The target is Cys-tRNA(Pro)/Cys-tRNA(Cys) deacylase.

Target sequence: MAKKKKLKKTLVDQILDKAKIAHESLDFNGLDGELPAGIERSSIFKTLALIGDKTGPLIGIVPITEHLSEKKFAKVSANKKVSMIPQKDLEKTTGYIHGANNPVGIRQRHNFPIYIDQVALEMGQMIVSAGELKRSIRIDSQVLADFVSADFADIKE

Starting minibinder sequence: EDEYVEFYEIFRRWLQRDAAAGSPEARRYLARQSEVFERFVAVRRRLRAGEASEELERLSERLEDELSAIFRAYFALRARQ

Computed backbone of the complex, before any changes:
């Protein structure tokens, strides 16, 4: 009989559990780039950090299969232009390396405006990083947006 | 287009907005950032025009590191506000 491995809670899991927010903890370790059955790549979202010329820091969340549109994002965030924070500065600014950046951890530290692409609302659920490489959560999109005070908008190309 | 130049130009504009809003810290950071940024743009222009030298590439890296340090310091200041 195969012994089931117990998942260690990430800090994001702990934050959500403390707030009594329903979610599923996911572990992508040992999958060699493949996804578990029942998970589509388009339901996995990347959390991007930007600066806007009028607002300063901003967060945009889009599917990993898509690109954030800086033009659309500038418009919805009331900036003339926005630009990605260089990857080498991500950890020192957001507290997370590129593959671990996430809206839950960011909101714990900062009050930056957060925008989630509207496709997440259409999907109903979304997967975001749990703040550690290969660790994620699956969560109701509206519940996540409410918890992190994010807005849905059209921000992908 | 040079993505690094574009990022630090947008950072400069953010500093300009905060300085115009009356932040003395933003005014000081703007002065420091603008001095380094003007040198960085000049170096990046020479590299993009094909002037290849190890010395010029090292200068570009040093100026970008300085811009990055200025950005991180200002970001941390604003995160406390």
């Amino acid at each position: 009989m195969a012994k089931k491995k117990k998942l260690k809670k990430t800090l994001v899991d702990q934050i959500l559990d403390k707030a009594k927010i329903a979610h599923e903890s996911l572990d992508f370790n040992g999958l060699d780039g493949e996804l578990p059955a029942g998970i589509e790549r388009s339901s996995i979202f990347k959390t991007l950090a930007l600066i806007g010329d009028k607002t300063g820091p901003l967060i945009g969340i889009v599917p990993i299969t898509e690109h954030l549109s800086e033009k659309k994002f500038a418009k919805v965030s009331a900036n003339k232009k926005v630009s990605m924070i260089p990857q080498k500065d991500l950890e020192k600014t957001t507290g997370y390396i590129h593959g671990a950046n996430n809206p839950v951890g960011i909101r714990q530290r900062h009050n930056f405006p957060i925008y989630i692409d509207q496709v997440a609302l259409e999907m109903g659920q979304m997967i975001v990083s749990a703040g550690e490489l290969k660790r994620s959560i699956r969560i109701d999109s509206q519940v996540l947006a409410d918890f992190v005070s994010a807005d849905f908008a059209d921000i992908k190309e | 287009e040079d993505e690094y130049v574009e990022f630090y130009e947008i950072f400069r504009r953010w500093l300009q907005r905060d300085a115009a809003a009356g932040s003395p810290e933003a005014r000081r950071y703007l002065a420091r950032q603008s001095e380094v940024f003007e040198r960085f743009v000049a170096v990046r222009r020479r590299l993009r025009a094909g002037e290849a030298s190890e010395e010029l590439e090292r200068l570009s890296e040093r100026l970008e590191d300085e811009l990055s340090a200025i950005f991180r310091a200002y970001f941390a200041l604003r995160a406390r506000q």

All structures and binding changes described here were predicted computationally, not observed in experiments.

## Trial 1: Ile10Trp, Arg72Tyr, Phe75Tyr

With Ile10Trp, Arg72Tyr and Phe75Tyr, the binder greatly underperformed the starting design, the initial reference, in silico. In that reference, Ile10 on helix 1 nestled among the target's Ile51, Gly52, Asp53, Lys81, Val82 and Ser83. On helix 3, Arg72 formed a salt bridge with target Asp89, and Phe75 lay against target Pro57, Thr93 and Phe112. The variant could not be placed reliably. Tryptophan may have been too bulky at position 10, but its effect could not be separated from that of the tyrosines.

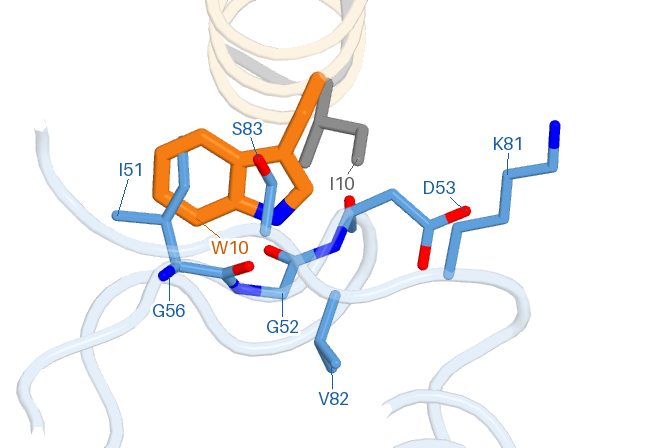
Ile10Trp laid onto the reference pose, with the old side chain gray, the new one orange and target residues, including Ile51, Asp53 and Ser83, blue. Here and below, any dashes link polar atoms that lie close in one sampled model; the discussion ignores those that don't recur across predictions.

## Trial 2: Arg13Lys, Trp14Arg, Ser68Lys

Combining Arg13Lys, Trp14Arg and Ser68Lys was expected to give a much weaker binder. In the reference, Arg13 paired with target Asp53, Trp14 covered target Gly56 and Pro57, and Ser68 hydrogen-bonded to target Asp89. No dependable bound structure emerged for the variant. Replacing an aromatic ring that rested on proline with a charged side chain was a plausible cost, though it was not tested alone.

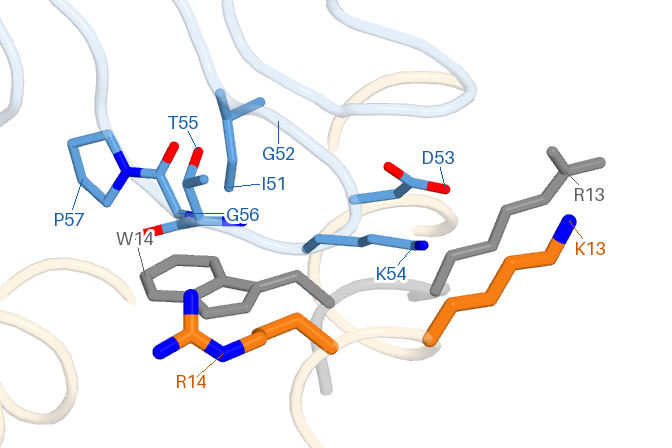
Trp14Arg and Arg13Lys beside the target stretch from Ile51 to Pro57.

## Trial 3: Arg72Lys

Arg72Lys underperformed the reference in silico. Like arginine, lysine formed a salt bridge with target Asp89 and touched target Lys92. Nearby, however, the binder's Phe71 lost contact with target Ile51 and Thr93, while its Phe11 and Trp14 reached Ile51. Conserving the charge was not enough, possibly because the surrounding packing shifted.

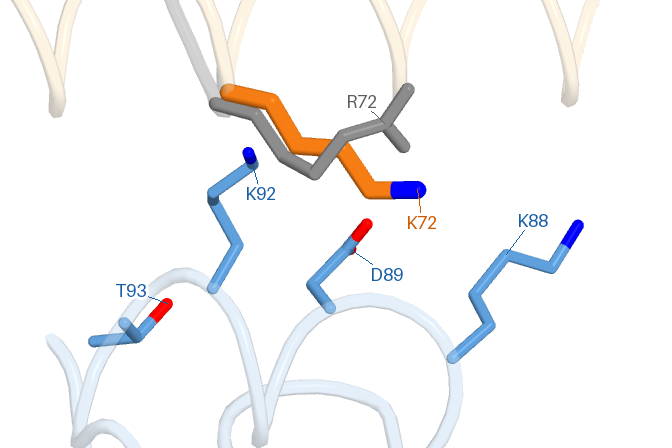
Arg72Lys with target Lys88, Asp89, Lys92 and Thr93.

## Trial 4: Ile10His, Phe11Trp, Arg17Glu

The variant carrying Ile10His, Phe11Trp and Arg17Glu, all on helix 1, was expected to be a far weaker binder. In the reference, Phe11 only grazed target Ile51, and Arg17 hydrogen-bonded to the backbone of target Lys54. The variant's placement was too uncertain to assign new contacts. A polar ring may have fitted poorly in the space Ile10 had occupied, but any of the substitutions could have contributed.

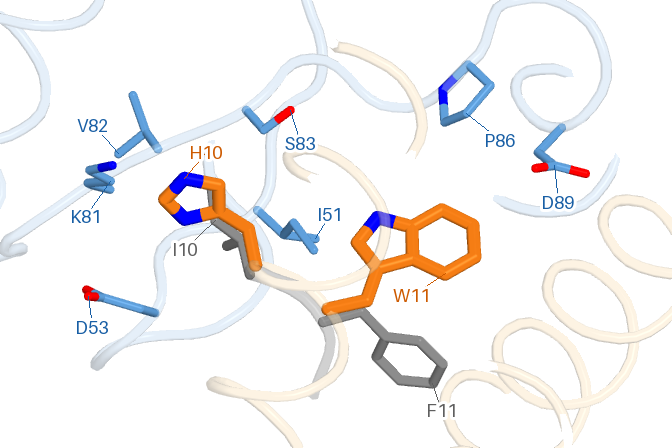
Ile10His and Phe11Trp laid onto the reference pose near target Ile51, Asp53, Ser83 and Pro86.

## Trial 5: Phe7Tyr

Phe7Tyr yielded a design expected to be a weaker binder than the reference. Phe7, on helix 1, had rested against target Ile51 and the run from Ser83 to Pro86. Tyrosine added a hydrogen bond to target Asp89 but no longer touched Ser83, and the binder's Phe71 came away from target Ile85 and Thr93. The new bond apparently did not repay the disturbed packing.

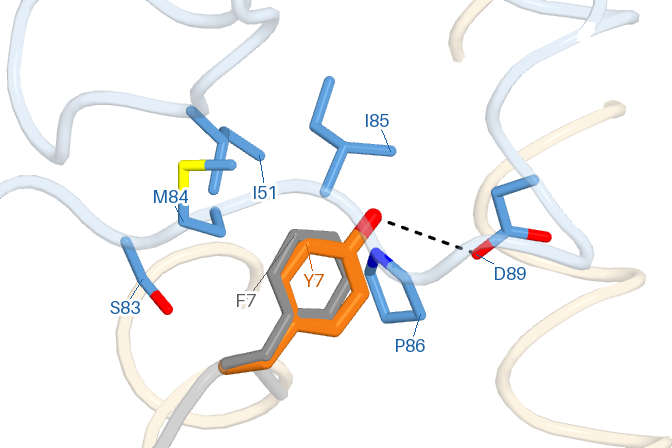
Phe7Tyr with target Ile51, Ser83 to Pro86, and Asp89.

## Trial 6: Arg13Tyr, Phe71Ile, Phe75Leu

Together, Arg13Tyr, Phe71Ile and Phe75Leu underperformed by a wide margin in silico. Tyr13 still touched target Asp53 but could not form the salt bridge. Whereas Phe71 had reached target Ile51, Ile85 and Thr93, isoleucine merely brushed Thr93. Leu75 kept target Pro57 and Thr93 but lost Phe112. Shrinking both aromatic residues probably left the hydrophobic face of helix 3 underfilled, although no single substitution could be blamed.

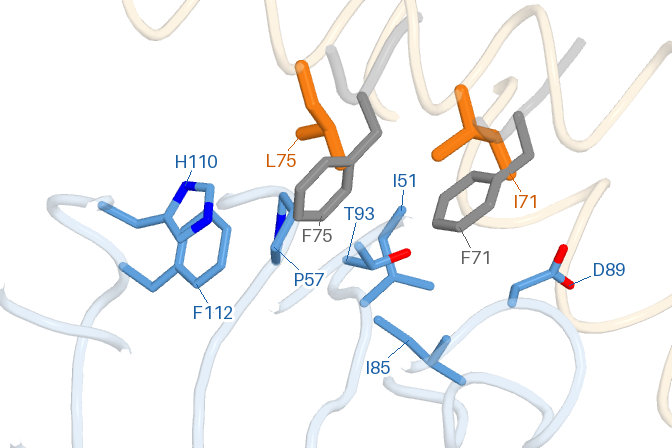
Phe75Leu and Phe71Ile facing target Ile51, Pro57, Ile85, Thr93 and Phe112.

## Trial 7: Ile10Leu

In silico, Ile10Leu underperformed the reference. Leucine retained isoleucine's target neighbors except Gly52. Elsewhere, binder Glu6 gained a salt bridge with target Lys81, while binder Arg72 came close to the similarly charged target Lys92. Since leucine and isoleucine are equal in size, the result suggested that shape mattered, with branching next to the backbone fitting better.

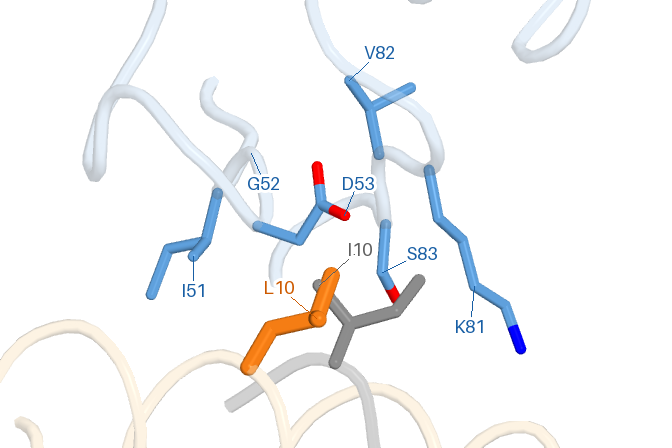
Ile10Leu between target Ile51 to Asp53 and Lys81 to Ser83.

## Trial 8: Ile10Lys

Ile10Lys alone was expected to make a much weaker binder. No trustworthy pose was obtained, so the lysine's contacts were unknown. Although target Asp53 offered an opposite charge nearby, isoleucine had also lain against the nonpolar target residues Ile51 and Val82. Burying a long, charged side chain there was probably costly.

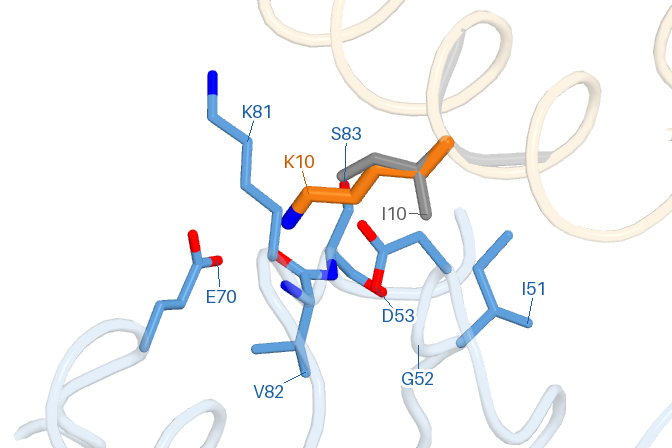
Ile10Lys laid onto the reference pose, with target Ile51, Asp53, Glu70, Lys81 and Val82.

## Trial 9: Phe11Val

The Phe11Val variant underperformed in silico, leaving the starting design as the reference. Phenylalanine had made only glancing contact with target Ile51. Valine made no consistent contact with the target, and binder Trp14 gained one with Ile51. These small differences did not clearly explain the result; valine's lower preference for helices may have contributed.

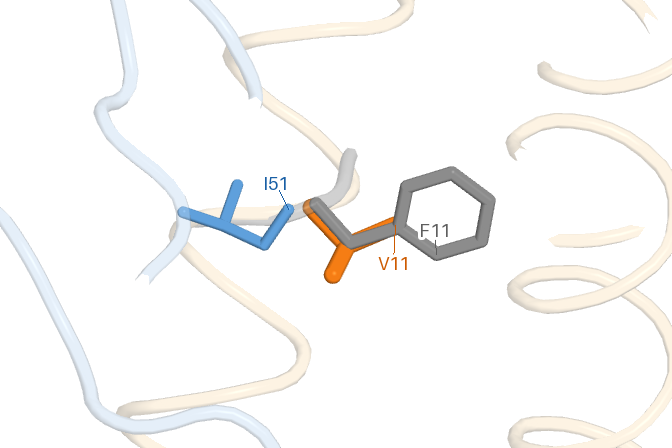
Phe11Val beside target Ile51.

## Trial 10: Arg17Glu, Phe71Trp, Arg72His

The design with Arg17Glu, Phe71Trp and Arg72His outperformed the reference in silico and took its place. Glu17 exchanged a hydrogen bond to the backbone of target Lys54 for a salt bridge with its side chain. Trp71 kept target Ile51, lost Ile85, reached Pro57 and Asp89, and hydrogen-bonded to Thr93. His72 replaced the salt bridge to target Asp89 with a hydrogen bond.

Tryptophan's broad ring and hydrogen-bond donor plausibly suited this partly polar patch, but the gain belonged to the set. Arg17Glu had also appeared in trial 4, so that result had not ruled out glutamate here.

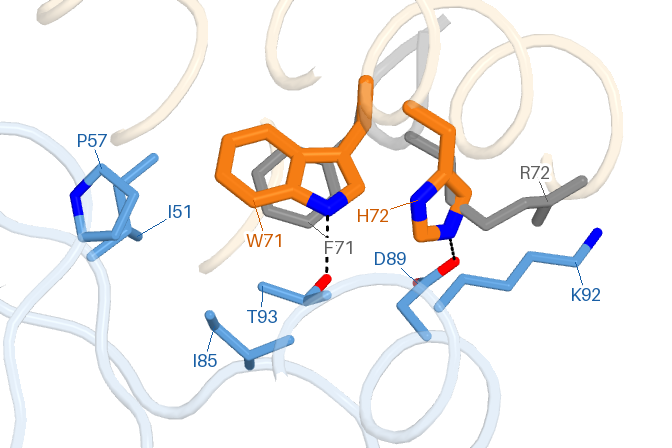
Phe71Trp and Arg72His with target Ile51, Pro57, Asp89, Lys92 and Thr93.

## Trial 11: Ile10Val

Adding Ile10Val gave a design expected to be a stronger binder, and it became the reference. Valine touched the same target residues as isoleucine had in the preceding reference: Ile51, Gly52, Asp53, Lys81 and Ser83. Binder Trp14 also gained contact with Ile51. Valine keeps the branch next to the backbone with one carbon fewer, which may have let helix 1 settle more comfortably.

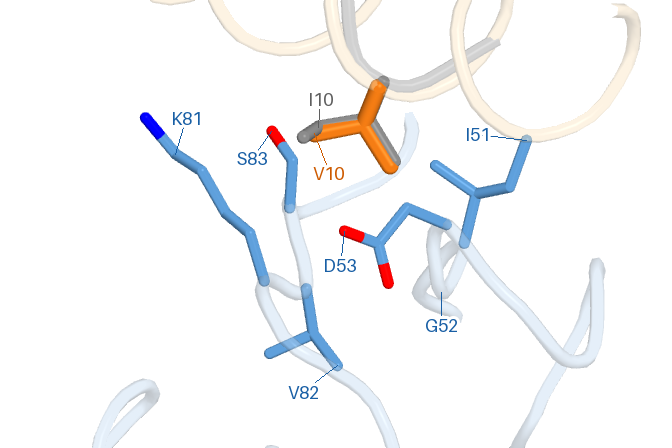
Ile10Val amid target Ile51, Gly52, Asp53 and Lys81 to Ser83.

## Trial 12: Val10Phe

Val10Phe sharply underperformed the new reference in silico. The ring reached target Val82 but lost Gly52. Along helix 1, Phe7 lost a backbone hydrogen bond with target Ser83, and both Phe11 and Trp14 parted from target Ile51. This pattern suggested that a large residue at position 10 propped the helix away from the target.

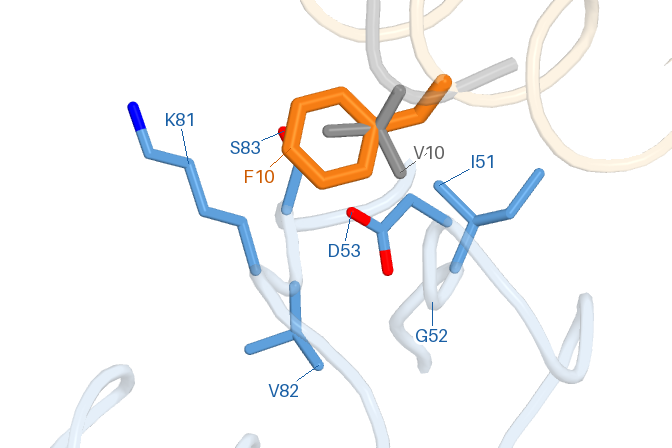
Val10Phe with target Ile51, Gly52, Val82 and Ser83.

## Trial 13: Arg13Gln

Arg13Gln left performance in silico essentially unchanged, and the reference kept arginine. Glutamine still lay against target Asp53 but gave up the salt bridge. That charge pair therefore seemed to contribute little, as often happens when water competes for both partners.

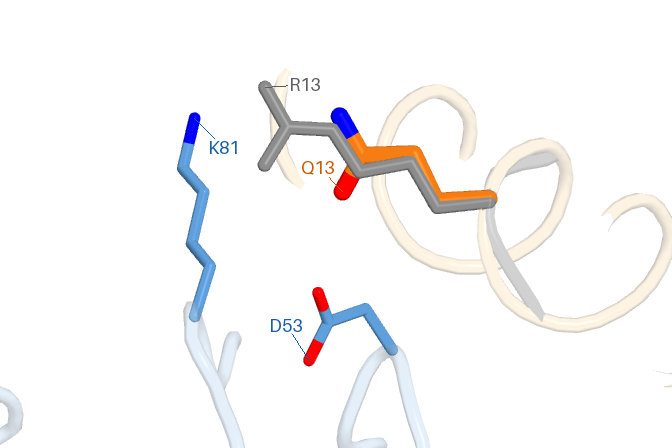
Arg13Gln near target Asp53 and Lys81.

## Trial 14: Glu6Pro, Val10Pro, Glu17Phe

With Glu6Pro, Val10Pro and Glu17Phe, the design was expected to be a weaker binder. Pro6 removed a negative charge near target Glu70 and made a backbone hydrogen bond with target Ser83, while binder Phe7 lost its own. Pro10 retained only target Ile51 and Asp53, and Phe17 traded the salt bridge with target Lys54 for marginal contact. These losses, perhaps with proline distorting the helix, may have outweighed any relief of repulsion.

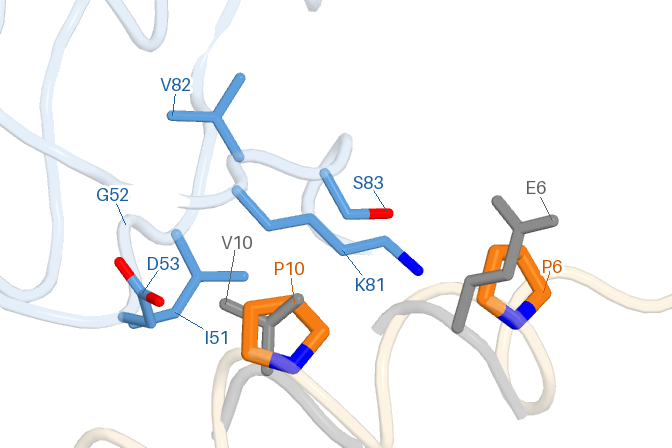
Val10Pro and Glu6Pro beside target Ile51 to Asp53 and Lys81 to Ser83.

## Trial 15: Phe7Ala

The substitution Phe7Ala underperformed in silico. Alanine preserved the backbone hydrogen bond with target Ser83 and the contact with Pro86, but could not reach Ile51 or Ile85. Binder Trp71 picked up target Ile85 while losing Asp89. The phenyl ring appeared to provide hydrophobic packing that its neighbors could not fully replace.

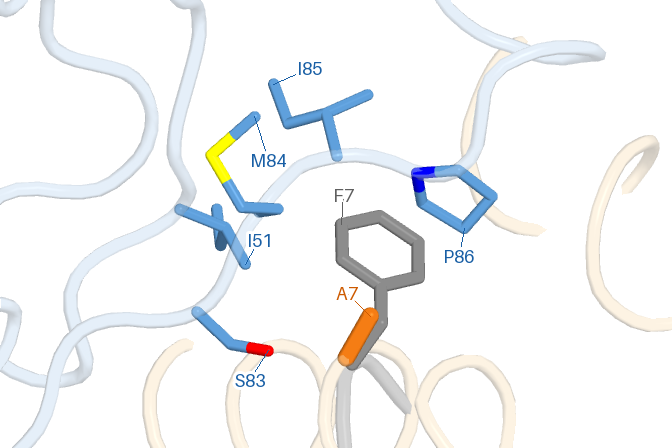
Phe7Ala with target Ile51 and Ser83 to Pro86.

## Trial 16: Ala21Lys, Glu64Gln, Phe75Leu

Ala21Lys, Glu64Gln and Phe75Leu jointly outperformed the reference in silico and were kept. Lys21 just skimmed target Lys54, where alanine had made no lasting contact. Gln64 lay against target Lys88 without the former salt bridge. Leu75 held on to target Pro57 and Thr93 but gave up His110 and Phe112.

Meanwhile, binder Trp71 gained target Ile85, binder His72 gained target Thr93, and binder Glu6 was no longer close to target Glu70. The benefit may have come from these indirect adjustments, though no substitution was isolated. Leu75 had also appeared in trial 6 alongside Ile71, so its suitability may depend on a large neighbor at position 71.

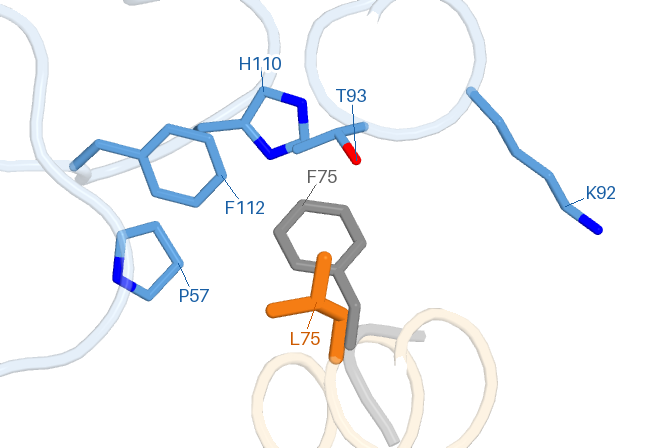
Phe75Leu with target Pro57, Lys92, Thr93, His110 and Phe112.

## The best design and what the target favors

The design from trial 16 was the best overall and was expected to be a much stronger binder than the starting design. It carried Ile10Val, Arg17Glu, Ala21Lys, Glu64Gln, Phe71Trp, Arg72His and Phe75Leu, and its interface was predicted with confidence.

Final sequence: EDEYVEFYEVFRRWLQEDAAKGSPEARRYLARQSEVFERFVAVRRRLRAGEASEELERLSERLQDELSAIWHAYLALRARQ

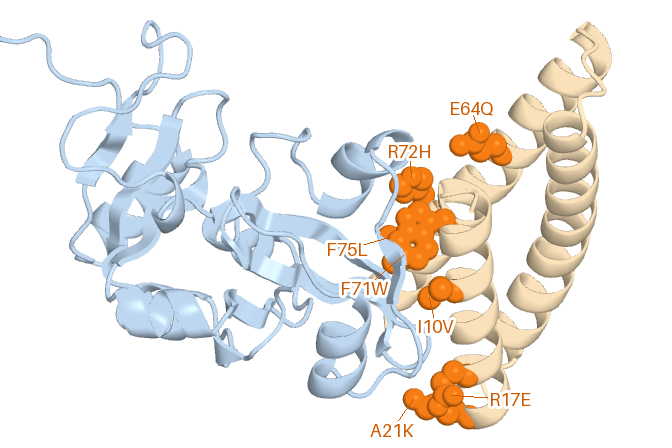
The whole final complex, with the target pale blue, the binder pale orange and side chains that differ from the start as orange spheres.

The predictions favored a hydrophobic center built around target Ile51, Pro57 and Ile85. On binder helix 1, the clearest preference was for a small, nonpolar, beta-branched residue at position 10: valine did better than isoleucine, leucine did worse, and phenylalanine and lysine did far worse. Phenylalanine was preferred to tyrosine or alanine at position 7, and to valine at position 11. Binder Trp14 covered target Ile51 and Thr55 to Pro57, though it was never changed alone.

On helix 3, the favored combination placed Trp71 against target Ile51 and Ile85 with a hydrogen bond to Thr93, accompanied by binder His72 and Leu75. Polar partners surrounded this center: binder Tyr8, Ser68 and His72 hydrogen-bonded to target Asp89, while binder Glu17 and Asp65 paired with target Lys54 and Lys88, respectively. Support for every retained substitution except Ile10Val came only from combinations.

Salt bridges from binder positions 13 and 64 appeared dispensable. The predictions argued against bulk or charge at position 10 and against trading aromatic packing for an extra hydrogen bond at position 7. More tentatively, they disfavored prolines in helix 1 and shrinking positions 71 and 75 together.